# Reshaping a minibinder against a Bacillaceae hydrolase

An arginine projected from a helix of the target, a Bacillaceae hydrolase, into a cluster of aspartates and backbone groups on an 83-residue minibinder. Beside it lay a hydrophobic patch and an exposed strand edge. All structures and binding outcomes here were predicted by computer, not measured.

Target sequence: MKGAAARKYANSSSECIYHPDHPQFDRMQQLIETLKRPDLSPSERERFSKERTKLSLFHPDKYDEYFPLGIHKKMSAPRMDFFIREEMIFDVTRELEKISTNTLILSGRHDVQCPLSFSLEMNELIPKSQLIVFNESNHYPFLEEKSLFRQVISTYLKETVSY

Starting binder: SDLPYFFGGVFVFSNDDDKLTAVISNPNYVEEDGLTLLGMFIKYDKEKDRVIIVFVLEDEDGKRKVVEIIIDKDDKLSFIEVN

Here is the predicted structure of the unmutated complex.
Amino acid sequence: MKGAAARKYANSSSECIYHPDHPQFDRMQQLIETLKRPDLSPSERERFSKERTKLSLFHPDKYDEYFPLGIHKKMSAPRMDFFIREEMIFDVTRELEKISTNTLILSGRHDVQCPLSFSLEMNELIPKSQLIVFNESNHYPFLEEKSLFRQVISTYLKETVSY
Amino acid sequence: SDLPYFFGGVFVFSNDDDKLTAVISNPNYVEEDGLTLLGMFIKYDKEKDRVIIVFVLEDEDGKRKVVEIIIDKDDKLSFIEVN
């Protein structure tokens, strides 16, 4: 059984939306509790799920571009209590130093769920790591900066595989 | 399903061949609706110049679910659930 690195940061950094000192903590908790209600209609659940997801977007006004109707149905009802119910708090920093393979770390600069400071720590501790920061992304760089994301992946794989 | 939400911001991968596989995967989670993230990886399809992000899940009955997010060569998104 292992805990998640994101949960460690939720308990330790006010940059994380799950930390009580984060400006949006109360709103996120309110939405989490609302979405646990079994009596929500489908339209209410969609509306509150959309509002919660927007808290993790750099451009919340572009939600419909990132999550068109078909995508929304496949990605709705996030499992927010993953971080609370299953997670035992653990410190992964000592294990990061043991990773000996080439490693790519991809982080949204404004990520409220996995703050940049966590990615910076991973990059410091993982010996052969590269960190790419997506400057106009929150929790979803593959949606918010999809063109750059594809370019980064294709370039990294061409570079590391050719050697 | 709500898969990409948990992995949206940080991906730590080691490179093996033409695919990135998470080395520090999220730990297995048990959710109220029973979905656990088992693993995740990113593939680059050189022939079609597209990125494929794969999420592997398990429901509480032990059935696997696979969800793919594809960024194609024109930077258009598509989403596929594979049982």

That arginine, Arg150, formed salt bridges with binder Asp49 and Asp75. The binder's first strand paired with the target backbone at Asn102, Leu104 and Leu106, while its sheet covered target Phe142, Phe149 and Ile153. Each design was made from the parent sequence, meaning the best one so far.

## 1. Position 53

With tyrosine in place of binder Ile53, predicted affinity was far lower. The isoleucine, on the fifth strand, had rested against target Phe142 and Phe149. The mutant could not be placed reliably, so I can only infer that a large ring with a polar hydroxyl did not fit this greasy spot.

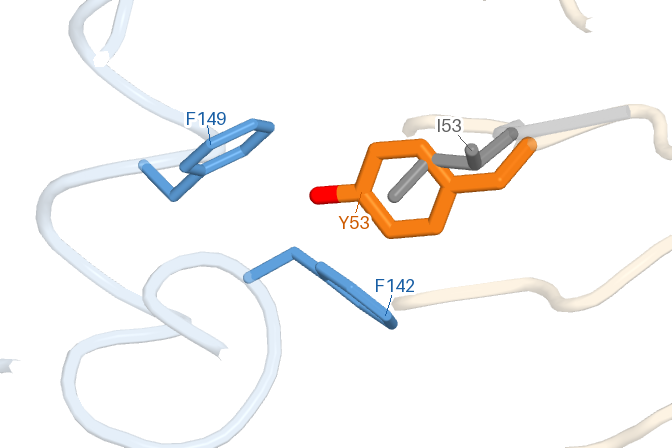
Tyrosine (orange) in place of binder Ile53 (gray), with target Phe142 and Phe149 in blue. These views use one predicted model apiece and draw its polar contacts as dashes; the description keeps to bonds found in a majority of the models.

## 2. Position 15

Glutamine in place of Asn15 made the binder more likely to bind, by the model. Both first-strand residues paired with the backbone of target Asn102 and hydrogen-bonded to Thr160, but glutamine also lay against target Tyr156, Leu157 and Thr160. Its extra methylene probably let it reach along that helix. The pose shifted too, bringing binder Pro27 to target Cys114 and binder Asn28 to the backbone of target Gln113. This became the parent sequence.

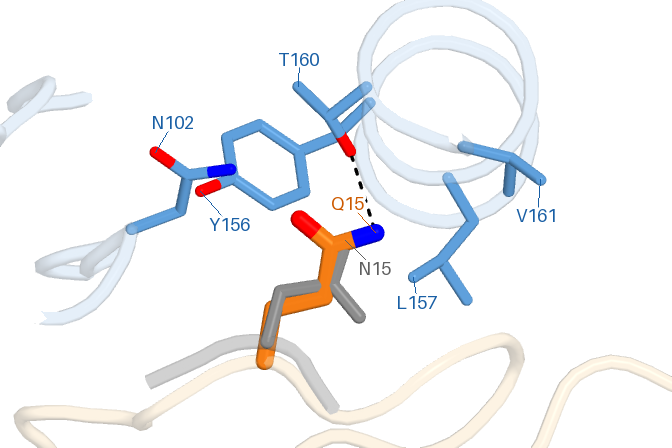
Glutamine in place of binder Asn15, with target Asn102, Tyr156, Leu157 and Thr160.

## 3. Positions 15, 60 and 71

This design put methionine in place of both Gln15 and Ile71, and aspartate in place of Glu60. Its predicted affinity fell sharply. Binder Met15 kept the strand pairing but lost target Tyr156 and Thr160. Binder Met71 reached target Phe142, which binder Ile69 no longer touched, suggesting crowding. Loop position 60 made no lasting contact either way, and no single mutation could be blamed.

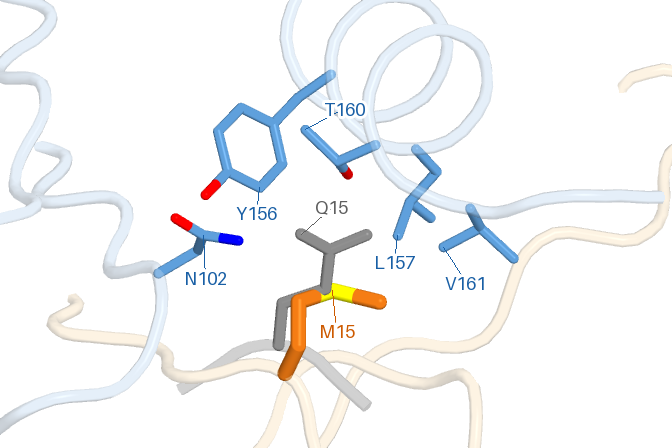
Methionine in place of binder Gln15, with target Tyr156, Leu157, Thr160 and Val161.

## 4. Positions 3, 32 and 75

Aspartate in place of both Leu3 and Glu32, with methionine in place of Asp75, left the binder much less likely to bind, by the model. Binder Asp3 hydrogen-bonded to target His72, and binder Asp32 kept the salt bridge to target Arg52. Met75, however, could only lean on target Ser147 and Arg150, where aspartate had made a hydrogen bond and a salt bridge. Losing that charge pairing is a plausible cause, though it was not tested alone.

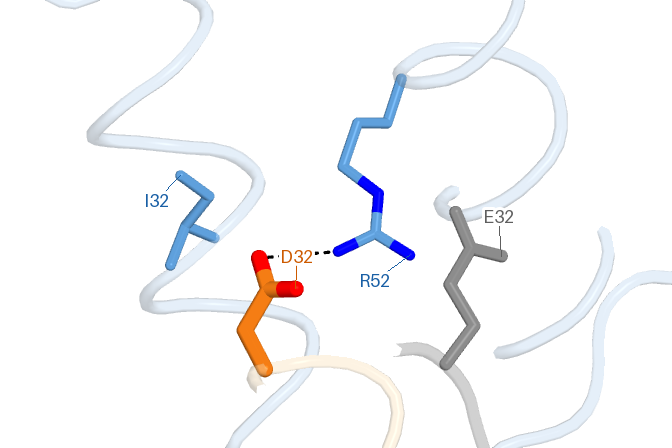
Aspartate in place of binder Glu32, with target Ile32 and Arg52 and the old binder overlaid on the new pose.

## 5. Positions 49, 71 and 73

Next came glutamine in place of binder Asp49, valine in place of Ile71 and methionine in place of Lys73, and predicted affinity was far lower. Each original residue had touched target Arg150: the aspartate by a salt bridge, the isoleucine by packing and the lysine through its backbone. No trustworthy complex emerged, but removing charge and bulk together may have undone the arginine's surroundings.

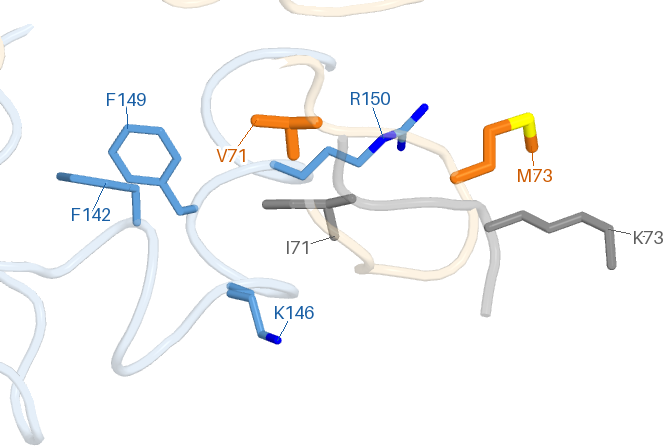
Valine in place of binder Ile71 and methionine in place of Lys73, with target Lys146, Phe149 and Arg150.

## 6. Positions 8, 15 and 29

Serine in place of binder Gly8, leucine in place of Gln15 and phenylalanine in place of Tyr29 left predicted affinity about the same. Ser8 lost glycine's backbone hydrogen bond to target His139, and Phe29 had no regular partner. Leu15 gave up the hydrogen bond to target Thr160 but nestled against target Asn102, Thr160 and Val161, while binder Leu20 gained target Leu104. New packing may have offset the losses. The parent sequence stayed.

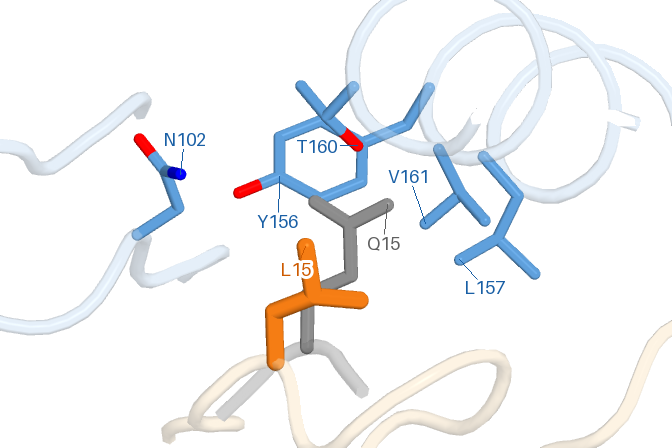
Leucine in place of binder Gln15, with target Asn102, Thr160 and Val161.

## 7. Position 77

With tryptophan in place of Leu77, the model judged the binder far less likely to bind. The leucine, on the seventh strand, had sat against target Leu143 and Lys146. The indole kept Lys146 but left Leu143 for the target's Pro68 and Ile71. Binder Asp49 and Lys73 also lost their backbone hydrogen bonds to target Arg150, so the added bulk probably disturbed that cluster.

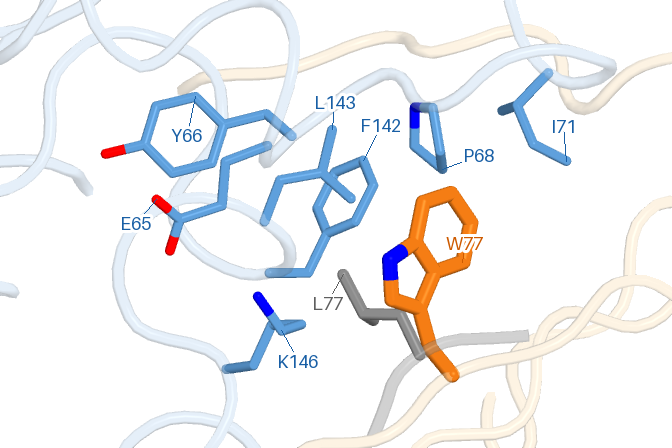
Tryptophan in place of binder Leu77, with target Pro68, Ile71, Leu143 and Lys146.

## 8. Positions 2, 28 and 29

Isoleucine in place of binder Asp2, glutamate in place of Asn28 and alanine in place of Tyr29 made no appreciable difference to predicted affinity. Loop positions 2 and 29 had little contact before or after. Glu28 traded target Gln113 for a salt bridge with target Arg7, apparently an even exchange. None of these mutations was kept.

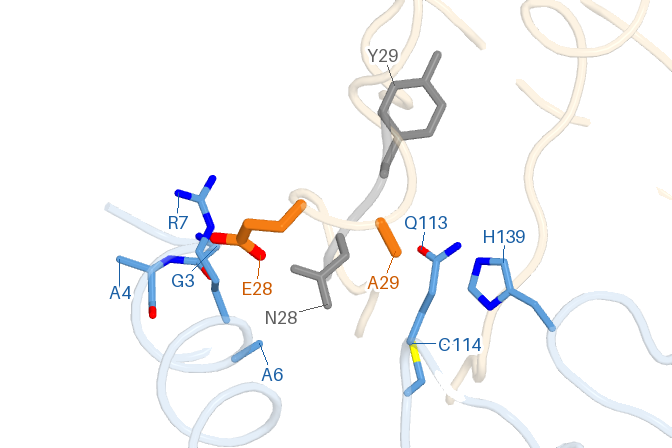
Glutamate in place of binder Asn28 and alanine in place of Tyr29, with target Arg7, Gln113 and Cys114.

## 9. Positions 8, 28 and 32

Combining leucine in place of binder Gly8, glutamate in place of Asn28 and tyrosine in place of Glu32 lowered predicted affinity. Binder positions 8 and 9 lost their backbone hydrogen bonds to target His139, perhaps because leucine could not follow the glycine turn. Glu28 found no stable partner, and Tyr32 exchanged the salt bridge with target Arg52 for contact with target Ala77. Any of these could have contributed.

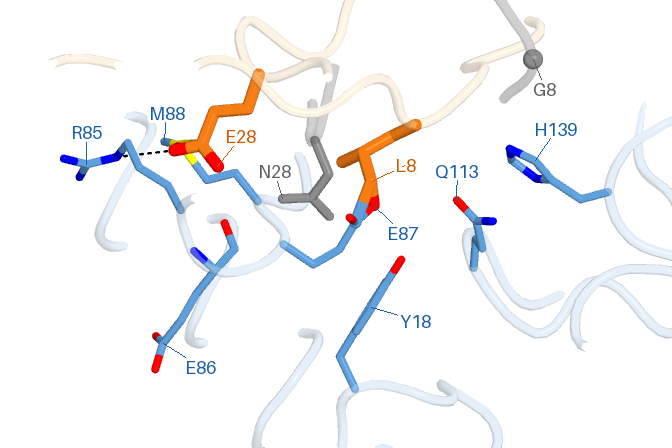
Glutamate in place of binder Asn28 and leucine in place of Gly8, with target Tyr18, Gln113 and His139 and the old binder overlaid on the new pose.

## 10. Positions 15, 25 and 51

Asparagine in place of binder Gln15, methionine in place of Ser25 and serine in place of Val51 gave a much lower predicted affinity. The model settled on no convincing arrangement. The starting binder had docked with Asn15, and Ser25 had no persistent contact, so I suspect position 51. Its valine had lain against target Arg150 and Ile153, packing that a small polar serine would replace poorly.

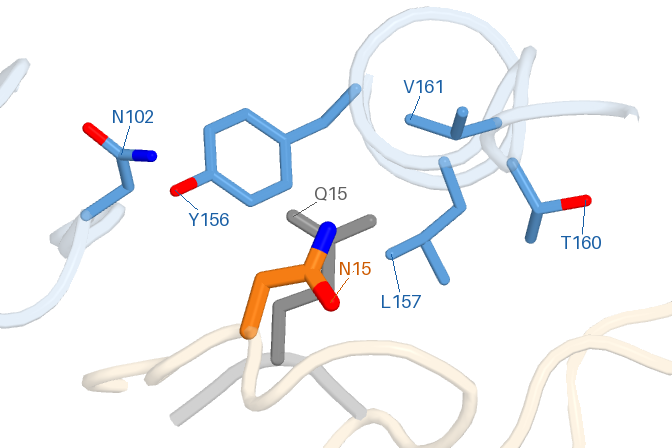
Asparagine in place of binder Gln15, with target Asn102, Tyr156, Leu157 and Thr160.

## 11. Position 10

Carrying glycine in place of Val10, the binder was about as likely to bind as before, by the model. This loop valine had touched target Cys114, which glycine only grazed. The shifted pose lost some contacts and added others, including binder Tyr29 against target Arg79. The valine seemed dispensable, but the parent sequence retained it.

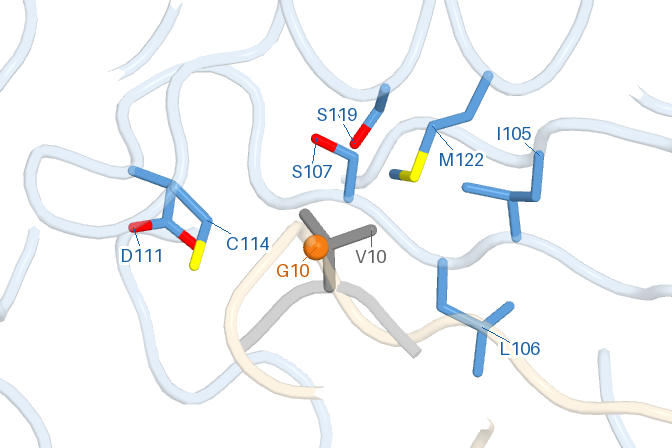
Glycine in place of binder Val10, with target Leu106, Cys114, Ser119 and Met122.

## 12. Position 29

Histidine in place of binder Tyr29 left predicted affinity essentially unchanged. Tyrosine had brushed target Phe83, and histidine merely skimmed target Arg7. This loop position was probably too peripheral to matter, and the mutation was not carried forward.

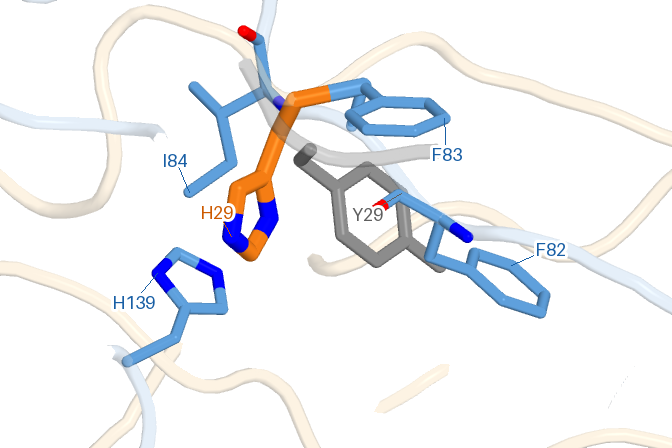
Histidine in place of binder Tyr29, with target Phe82, Phe83, Ile84 and His139.

## 13. Positions 5, 10 and 28

With alanine in place of binder Tyr5, proline in place of Val10 and serine in place of Asn28, predicted affinity was higher. Ala5 made a backbone hydrogen bond to target His139, where tyrosine had made no consistent contact. Pro10 touched target Met122 as well as Cys114, while Ser28 let go of target Tyr18 and Gln113.

The binder's N-terminus also settled onto the target: its Asp2 hydrogen-bonded to target Thr53, and its Leu3 tucked against target Phe67 and Tyr140. A smaller residue at 5 and a stiffer one at 10 may have allowed this, though neither was isolated. All three mutations entered the parent sequence.

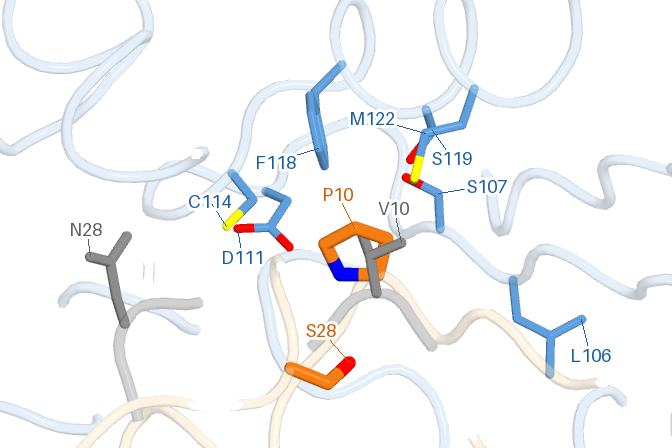
Proline in place of binder Val10 and serine in place of Asn28, with target Cys114, Phe118 and Met122.

## 14. Position 69

Methionine in place of Ile69 made the binder less likely to bind, by the model. On the sixth strand, it kept isoleucine's contact with target Phe142 and added Leu143. Yet binder Leu3 lost target Phe67 and Tyr140, and binder Asp2 lost its hydrogen bond to target Thr53. The longer side chain may have competed with Leu3 for the same patch.

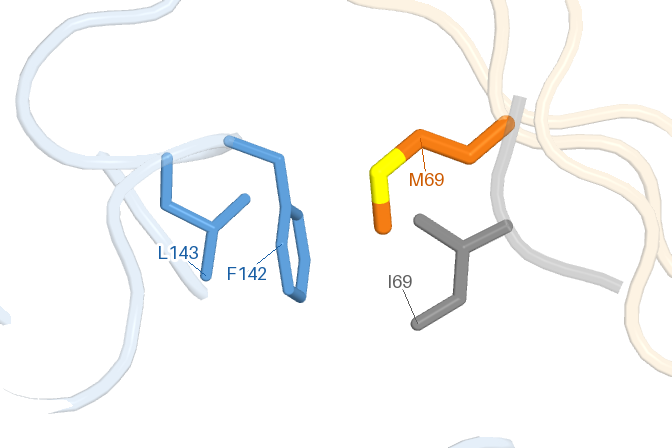
Methionine in place of binder Ile69, with target Phe142 and Leu143.

## 15. Position 3

Glutamate in place of binder Leu3 lowered predicted affinity. Leucine had lain among target Phe67, Tyr140, Phe142 and Leu143, whereas glutamate made only glancing contact with target His72 and Lys74. Hydrogen bonds from binder Asp2 and Ala5 disappeared too. The hydrophobic patch probably rejected the charge, loosening the whole N-terminal segment.

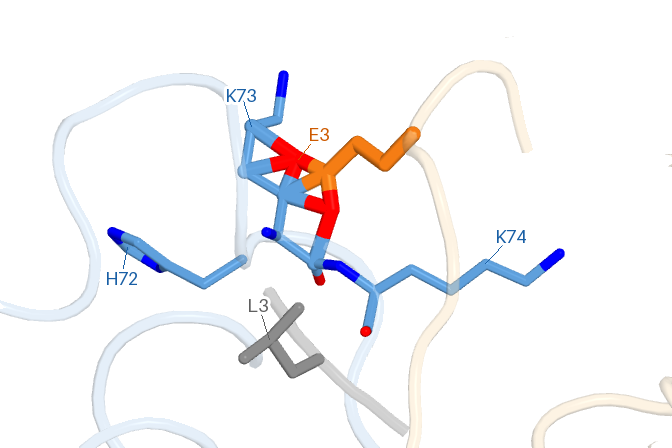
Glutamate in place of binder Leu3, with target His72, Lys73 and Lys74 and the old binder overlaid on the new pose.

## What the target wants

The best sequence was design 13, carrying Ala5, Pro10, Gln15 and Ser28. It had a confidently modelled interface and higher predicted affinity than the start.

Final binder: SDLPAFFGGPFVFSQDDDKLTAVISNPSYVEEDGLTLLGMFIKYDKEKDRVIIVFVLEDEDGKRKVVEIIIDKDDKLSFIEVN

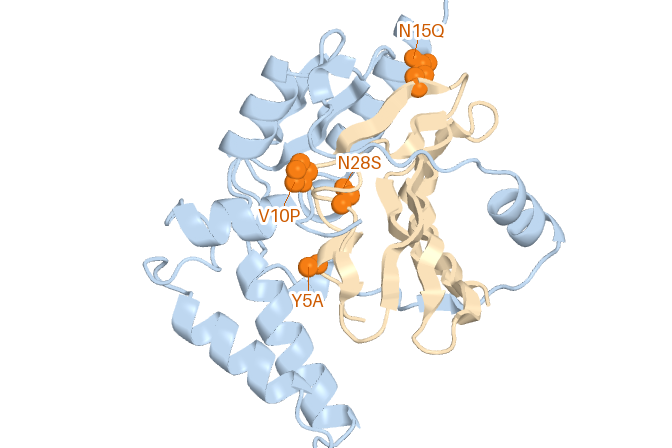
The final complex, with the target pale blue, the binder pale orange and side chains that differ from the start as orange spheres.

The predictions favored a binder whose Phe11, Phe13 and Gln15 paired with the target's strand edge, with position 15 long enough to pack near target Thr160. Glutamine improved on asparagine there, and leucine was tolerated in one combination. They also favored compact aliphatic residues at binder positions 51, 53, 69, 71 and 77 over the target's helical face, and aspartates at binder 49 and 75 around target Arg150, although the evidence for 49, 51, 71 and 75 came only from combined mutations.

In the binder's loops, the model preferred a hydrophobic Leu3 and a backbone able to reach target His139, while position 29 was permissive. The changes to avoid, by these predictions, were larger side chains at binder 53, 69 or 77, a negative charge at 3, and loss of charge or packing around target Arg150.